Biochemist: The target is a T9SS type A sorting domain-containing protein from a Flavobacteriales bacterium: MLKRSQDNVTLKLKQTERFLLYRVSGSAARPLRFDLINLDGKKVRSIDLLYGNEFVIPVLGLEKGEYLYAFNSIKGLLQTGVITL

The starting antibody Fv, numbered sequentially along each chain, is: VH: EVQLVESGGDLVKPGGSLKLSCAASGFTFSSDHMSWVRQTPDKRLEWVATIRSDGSKKYYPDTVKGRFTISRDNAKNTLYLQMSSLKSEDTAMYYCTRWYRTSKLIILQFAYWGQGTSVTVSS VL: NIMMTQSPSSLAVSAGEKVTMNCKSSQSLSYYNGNKNLVAWYQQKPGQSPKLLIYWASNRFSGVPDRFTGSGSGTDFTLTISSVQTEDLAVYYCHQLDDDGQHTFGGGTKLEIK

Folding the sequences together gives this model.
């Protein structure tokens, strides 16, 4: 299981038709990076979070379906999961 | 339990054709991307094809593109590899492979492997 | 396509020793260069099919003992076995999946136990 490693981070996701809103709780080594990856392995969205606890990822124009997300710190992968757009 | 059983490997002359099958059980085949990976006699591993769960996209390396076609029959839980214009370099053990997928984790790499079926291309 | 070069091609160690083997990619696989470190390590024991050990460069797959550790990013990736067991006799392969859906493997590192 990837979450709840040495960096204690809780990720809350809210999804709209146009955006993913992520809120980060807890602490982790910065910078943090969120990637959205389609099931062929292509990174379709990426955002760096140097400071702050919230970020917004535009998803309008992406194909409907399942995506893999990856939430990384400089120490490596913190969490990954599946979302459906 | 997940099972992947390959069949159809044979001795074939250069320029010939062969169709491999992989019978899958123990999981929802229609939900998973599937791949073929081969191991040549010098023990090198080479990926040869990937197909999406619904068959909508197929990927190949340049070494087999145009000669090999991956396909699937989700009603029969079977993966196929149609090989044509076979070369001696295609001699290998061919493995059927499956990614890893749960509701919370997808690993896009080869988590499950069959036992393989042997293809020999020789004059 | 991205090439993966493994070193050494073979090594022999005594049980209980620490082993390190390397894999180098021809292009950066760095998270920060638009890639995502989709590097895996596989173990193939004699007469068996390969088995997944490590995914995303550093995560152990289910059931993999703690002595196996993957690390690295960018071009340089390492598999470490902290205390080699006799059952670890195998060939080890690194592997990557790129943004174009292409998979490539390293040439393998053969581990022998003295």
């Amino acid at each position: 299981m990837l979450k709840r490693s040495q960096d204690n981070v809780t990720l809350k996701l809210k999804q709209t038709e146009r955006f993913l809103l992520y809120r980060v709780s807890g602490s982790a080594a910065r910078p943090l990076r969120f990637d959205l990856i389609n099931l062929d392995g292509k990174k379709v969205r990426s955002i760096d979070l140097l400071y702050g606890n919230e970020f917004v990822i535009p998803v309008l124009g992406l194909e409907k379906g399942e995506y893999l997300y990856a939430f990384n710190s400089i120490k490596g992968l913190l969490q990954t999961g599946v979302i459906t757009l | 339990e997940v099972q992947l059983v390959e069949s159809g490997g044979d001795l074939v002359k250069p320029g010939g054709s062969l169709k491999l099958s992989c019978a899958a059980s123990g999981f929802t085949f229609s939900s998973d991307h599937m791949s073929w990976v081969r191991q040549t006699p010098d023990k090198r591993l080479e990926w040869v094809a990937t197909i999406r769960s619904d068959g909508s996209k197929k990927y190949y390396p340049d070494t087999v593109k145009g000669r090999f076609t991956i396909s699937r029959d989700n009603a029969k839980n079977t993966l196929y590899l149609q090989m044509s214009s076979l070369k001696s370099e295609d001699t290998a053990m061919y493995y059927c492979t499956r990614w890893y997928r749960t509701s919370k984790l997808i690993i896009l790499q080869f988590a499950y492997w069959g036992q393989g079926t042997s293809v020999t291309v020789s004059s | 396509n991205i090439m993966m070069t493994q070193s050494p091609s073979s090594l022999a160690v005594s049980a209980g020793e620490k082993v390190t083997m390397n894999c180098k990619s021809s292009q950066s696989l760095s998270y920060y260069n638009g890639n995502k470190n989709l590097v895996a390590w596989y173990q193939q024991k004699p007469g068996q099919s390969p088995k997944l050990l490590i995914y995303w460069a550093s995560n152990r797959f289910s059931g993999v003992p703690d002595r196996f550790t993957g690390s690295g990013s960018g071009t340089d990736f390492t598999l470490t076995i902290s205390s080699v067991q006799t059952e670890d006799l195998a060939v080890y392969y690194c592997h990557q999946l790129d943004d174009d859906g292409q998979h490539t493997f390293g040439g393998g590192t053969k581990l022998e136990i003295k």

Structural biologist: Every structure and change in binding here is computed, not measured.

Biochemist: Light K36 hydrogen-bonds to the target's G41 backbone and rests against K43. How does light K36P stack up against the start?

Structural biologist: Ahead in predicted binding, so it becomes the reference we build on. Proline makes no lasting contact, and light W56 loses target I37, but light G34 gains a backbone hydrogen bond to target K43. Proline may favor a better-fitting CDR-L1 shape.

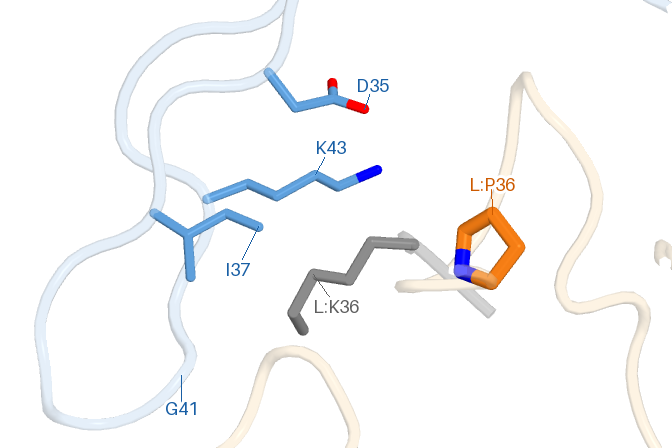
Light K36P, with the old side chain gray, the new one orange, and target D35, I37, G41 and K43 blue. These views use one predicted model apiece and draw its polar contacts as dashes; only those that persist from model to model count as bonds in the text.

Biochemist: Heavy I106 lies against target L39, E66, L68 and V82, and light Y31 against target P31, R33 and N72. Light N35 and G101 only graze the target. Weaker or stronger: heavy I106L with light Y31T, N35S and G101D?

Structural biologist: Much weaker, by prediction, with no reliable bound arrangement. The four replacements' effects can't be separated.

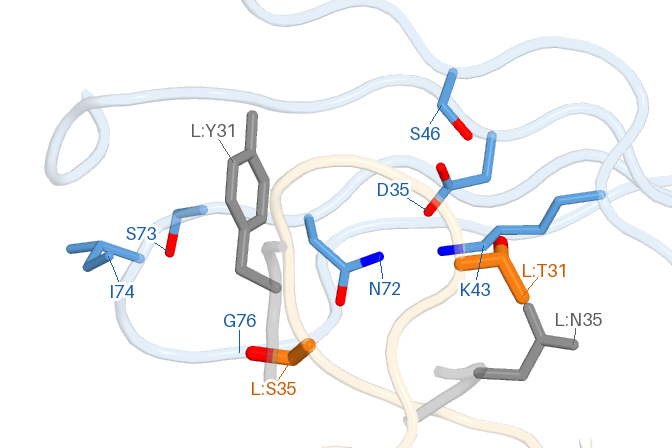
Light Y31T and N35S, overlaid on the reference pose, near target K43, N72 and S73.

Biochemist: Heavy L108 contacts target L39 and L68, while light W56 meets target L68 and T80. What is the net effect of heavy L108V plus light W56Y?

Structural biologist: A large predicted loss, and the docking becomes uncertain. Shrinking both side chains may leave target L68 poorly covered.

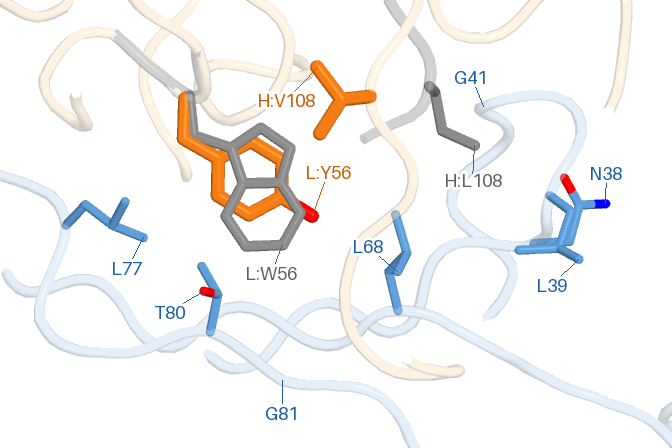
Heavy L108V and light W56Y, overlaid on the reference pose, near target L39, L68 and T80.

Biochemist: Heavy I106 covers that same hydrophobic patch, and light Y31's backbone hydrogen-bonds to target R33. If I introduce heavy I106M and light Y31H, does binding go down?

Structural biologist: Yes, it is predicted to drop sharply, with no convincing complex. The patch may need isoleucine's branched shape, though this mutant alone can't establish that.

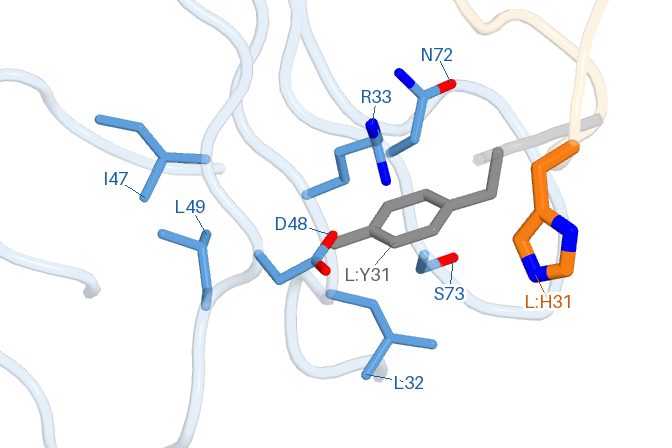
Light Y31H near target R33, N72 and S73.

Biochemist: How does heavy L108H alone compare with the reference, replacing the leucine on target L39 and L68?

Structural biologist: Far behind in the prediction, without a dependable pose. A polar ring probably fits poorly against two leucines.

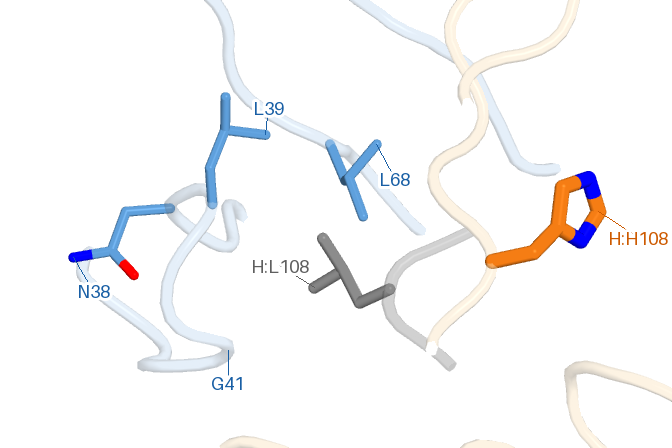
Heavy L108H, overlaid on the reference pose, near target L39 and L68.

Biochemist: Heavy K104 brushes target V82, and light Y32 brushes target R33 and I74. Heavy I106 and light W56 share target L68. Weaker or stronger: heavy K104G and I106R with light Y32F and W56D?

Structural biologist: Far weaker, as modelled, and the antibody can't be placed reliably. Two new charges against a hydrophobic surface are a plausible cause.

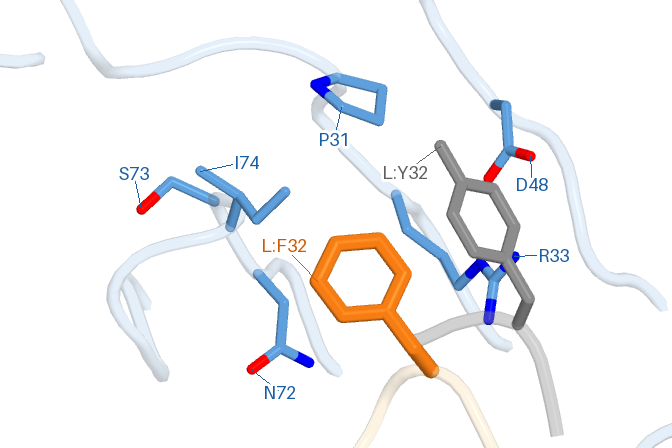
Light Y32F near target P31, R33 and I74.

Biochemist: Heavy R101 forms a salt bridge with target E66. What is the net effect of heavy R101K?

Structural biologist: A net loss in predicted binding. Lysine keeps the bridge, so the contacts don't explain it. Arginine's broader charged group may pair better with glutamate.

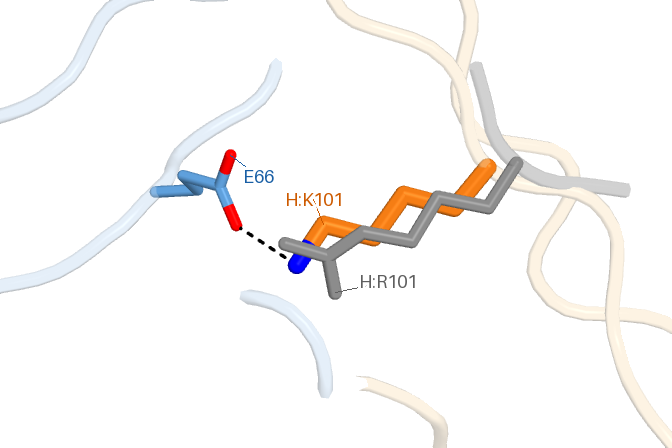
Heavy R101K beside target E66.

Biochemist: Light N37 skims target N72 and L77. If I combine light N37S with heavy R101K at that salt bridge, does binding go down?

Structural biologist: Yes, predicted binding drops. The bridge survives, but serine finds no stable contact and heavy I106 loses target E66. The lysine could be enough to explain the decline.

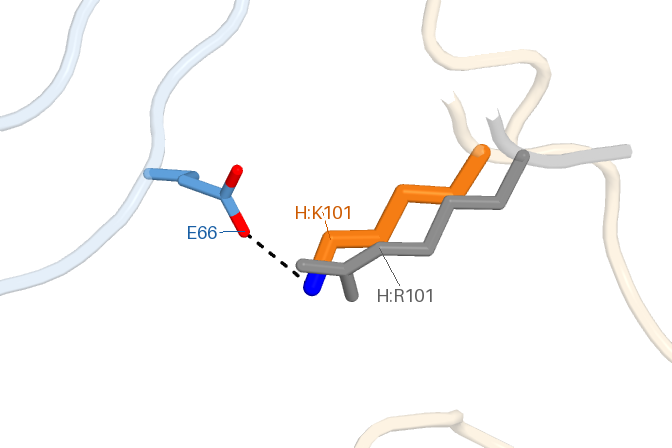
Heavy R101K in the double mutant, beside target E66.

Biochemist: Heavy L108 and light W56 flank target L68. Heavy L105 just reaches target V82, and light L97 grazes target D40 and G41. Where does heavy L105P and L108D with light W56N and L97R stand?

Structural biologist: Far behind the reference, by prediction, with no trustworthy pose. Losing hydrophobic cover probably contributes, and proline might distort CDR-H3.

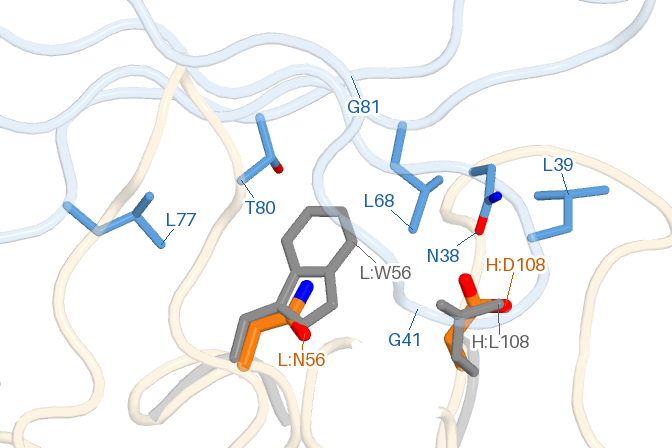
Heavy L108D and light W56N, overlaid on the reference pose, near target L39, L68 and T80.

Biochemist: Weaker or stronger: just heavy L108T, at the contact with target L39 and L68?

Structural biologist: Much weaker in the model, with the binding mode unresolved. Threonine is shorter and more polar, suggesting that leucine's reach and nonpolar surface matter here.

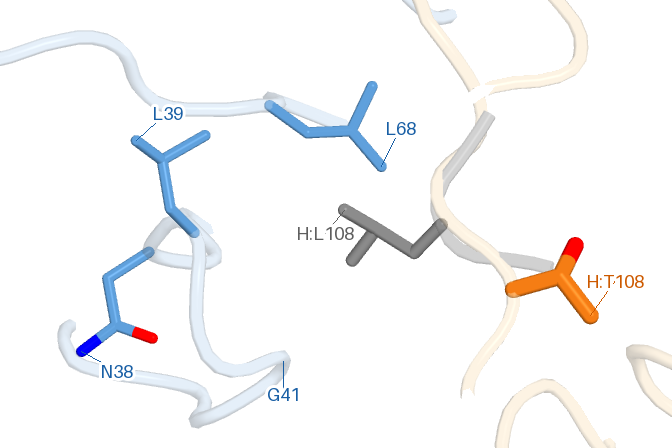
Heavy L108T near target L39 and L68.

Biochemist: Light Y31 leans on target P31, R33 and N72. What is the net effect of light Y31H by itself?

Structural biologist: Essentially none is predicted, so the reference stays. Histidine keeps target R33 and N72, trading P31 for a hydrogen bond to the S73 backbone. Heavy R52 gains a salt bridge to target E63. This tolerance implicates heavy I106M in the earlier pair's loss, alone or in combination.

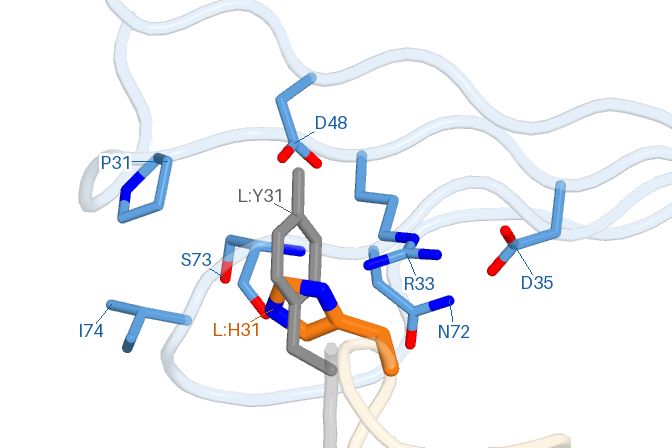
Light Y31H near target P31, R33, N72 and S73.

Biochemist: Heavy L105 hardly touches target V82. If I introduce heavy L105D, does binding go down?

Structural biologist: Yes, computed binding falls. Aspartate still grazes target V82, and heavy H33 and R52 even gain contacts with target D40, so the contacts don't account for it. A charge beside the hydrophobic patch may be costly.

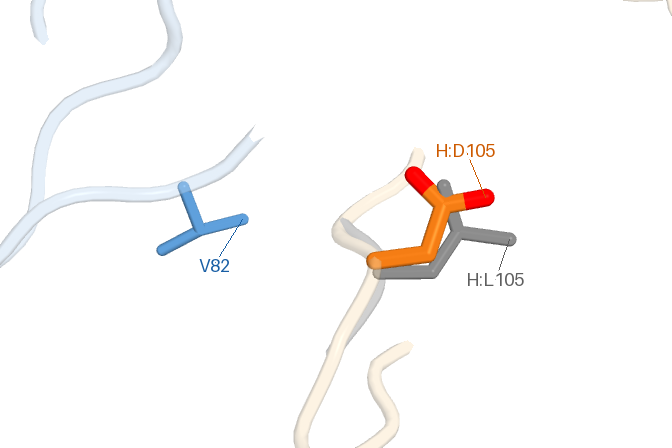
Heavy L105D beside target V82.

Biochemist: Heavy I106 sits on that patch, light N35 and N37 make glancing contacts, and light D99 meets target K42 and the K43 backbone. How does heavy I106Y with light N35D, N37D and D99K stack up?

Structural biologist: Far behind in predicted binding, with no clear docking. Tyrosine may crowd the patch, and the new lysine may repel the target's lysines, but neither is isolated.

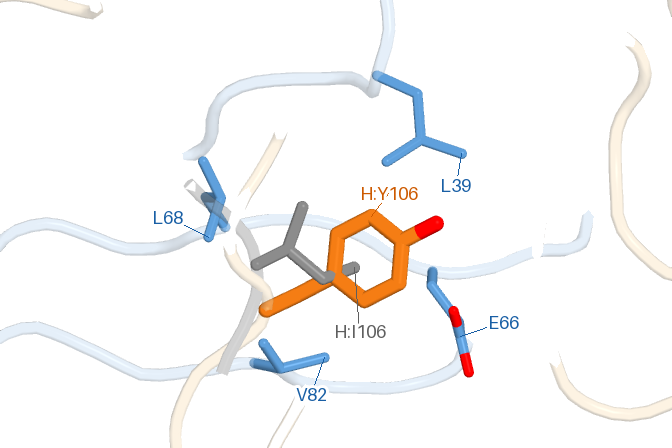
Heavy I106Y near target L39, E66, L68 and V82.

Biochemist: Heavy Y59 hydrogen-bonds to target D40, and heavy R101 pairs with target E66. Heavy L105 and light Y32 touch only lightly. Weaker or stronger: heavy Y59R, R101P and L105M with light Y32E?

Structural biologist: Predicted to be much weaker, and no credible complex emerges. Disturbing the partners of two target acids at once could explain it.

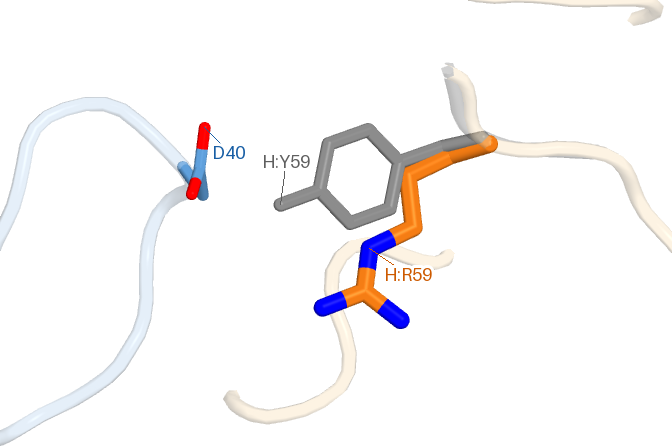
Heavy Y59R, overlaid on the reference pose, beside target D40.

Biochemist: Light W56 rests on target L68 and T80. What is the net effect of light W56Q?

Structural biologist: A net loss, as computed. Glutamine only brushes target T80, probably because it lacks tryptophan's broad nonpolar face.

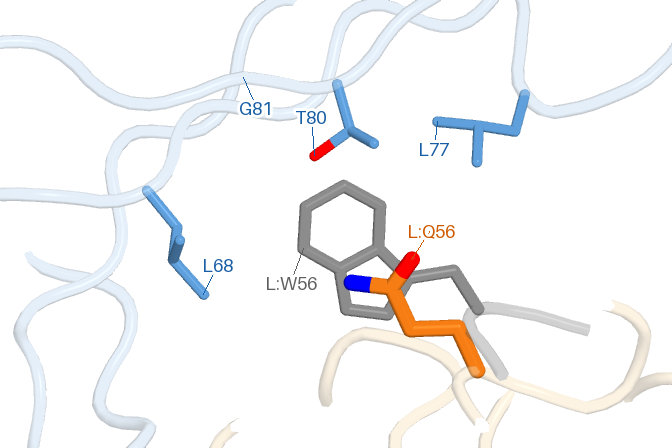
Light W56Q near target L68, L77 and T80.

Biochemist: Light N37 scarcely reaches target N72 and L77, and light L38 grazes target G41. If I introduce light N37Y and L38F, does binding go down?

Structural biologist: No, predicted binding goes up, making this the reference. Tyrosine hydrogen-bonds to target N72 and lies against L77, while phenylalanine covers target I37, G41 and L68. The larger rings seem to fill unused space, though their contributions can't be separated.

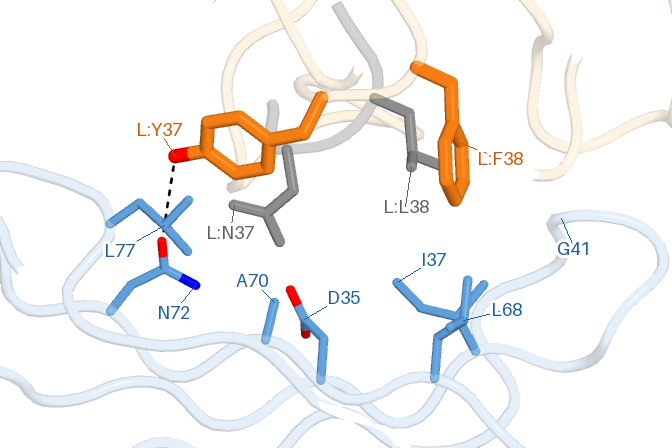
Light N37Y and L38F near target I37, G41, L68, N72 and L77.

Biochemist: Light G101 is just within reach of target D40. How does light G101A compare with this reference?

Structural biologist: Roughly level in the prediction, so it isn't kept. Alanine also just skims target D40, and its methyl group apparently adds little.

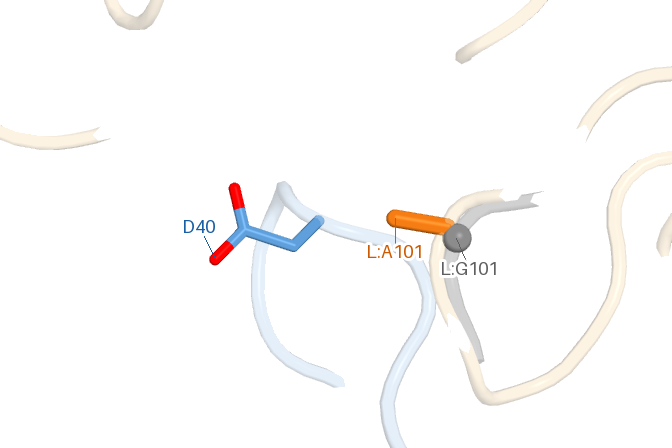
Light G101A beside target D40.

Biochemist: Light Y31 now contacts target N72 and hydrogen-bonds with K43 and S73. Light G101 grazes target D40, while heavy T102 and light A57 have no persistent contacts. Weaker or stronger: heavy T102S with light Y31I, A57V and G101A?

Structural biologist: Stronger, by prediction, so all four carry forward. Isoleucine keeps target N72 and exchanges those hydrogen bonds for one from its backbone to target R33. Alanine brushes target D40 and K42, while serine and valine make no steady contact. These contacts don't clearly explain the gain, and light G101A alone makes little difference.

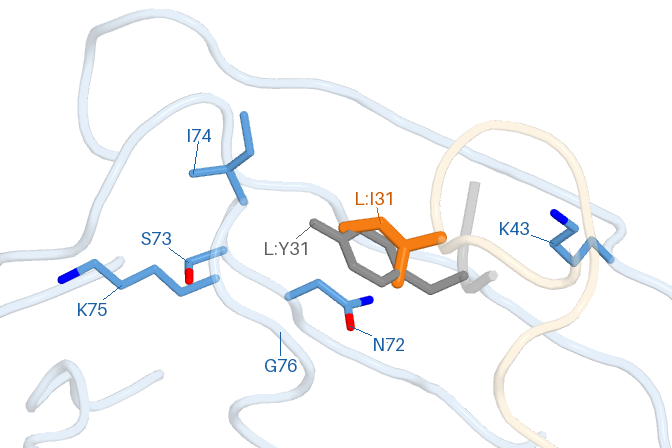
Light Y31I near target K43, N72 and S73.

Biochemist: Which design is best overall?

Structural biologist: That one, carrying heavy T102S and light Y31I, K36P, N37Y, L38F, A57V and G101A. It is predicted to bind far better than the start, with moderate confidence in its interface: VH: EVQLVESGGDLVKPGGSLKLSCAASGFTFSSDHMSWVRQTPDKRLEWVATIRSDGSKKYYPDTVKGRFTISRDNAKNTLYLQMSSLKSEDTAMYYCTRWYRSSKLIILQFAYWGQGTSVTVSS VL: NIMMTQSPSSLAVSAGEKVTMNCKSSQSLSIYNGNPYFVAWYQQKPGQSPKLLIYWVSNRFSGVPDRFTGSGSGTDFTLTISSVQTEDLAVYYCHQLDDDAQHTFGGGTKLEIK

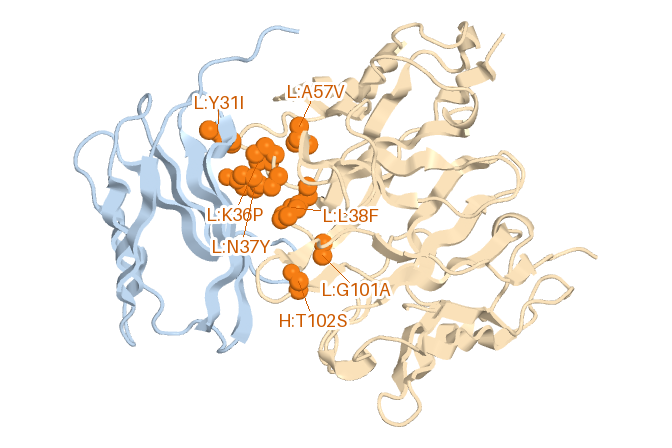
The final complex, with the target pale blue, the binder pale orange and side chains that differ from the start as orange spheres.

Biochemist: So what does this target want from a binder?

Structural biologist: The predictions favor a closely fitted hydrophobic core over target L39, L68 and V82, supplied by heavy W99, I106 and L108. The case for leucine at heavy 108 is direct, whereas that for isoleucine at heavy 106 rests on combined replacements. Around this core, they favor partners for the target's acids: heavy R52 and Y59 for target D40, and arginine over lysine at heavy 101 for target E66.

On the light chain, they favor proline at 36, tryptophan at 56 and the aromatic pair Y37 and F38. In the final model, that pair covers target I37, L68 and A70, with the tyrosine hydrogen-bonding to target D35 and N72. Light 31 has some latitude, and light 101 accepts alanine.

They argue against smaller or polar residues at heavy 108, aspartate at heavy 105, and giving up the large aromatic ring at light 56.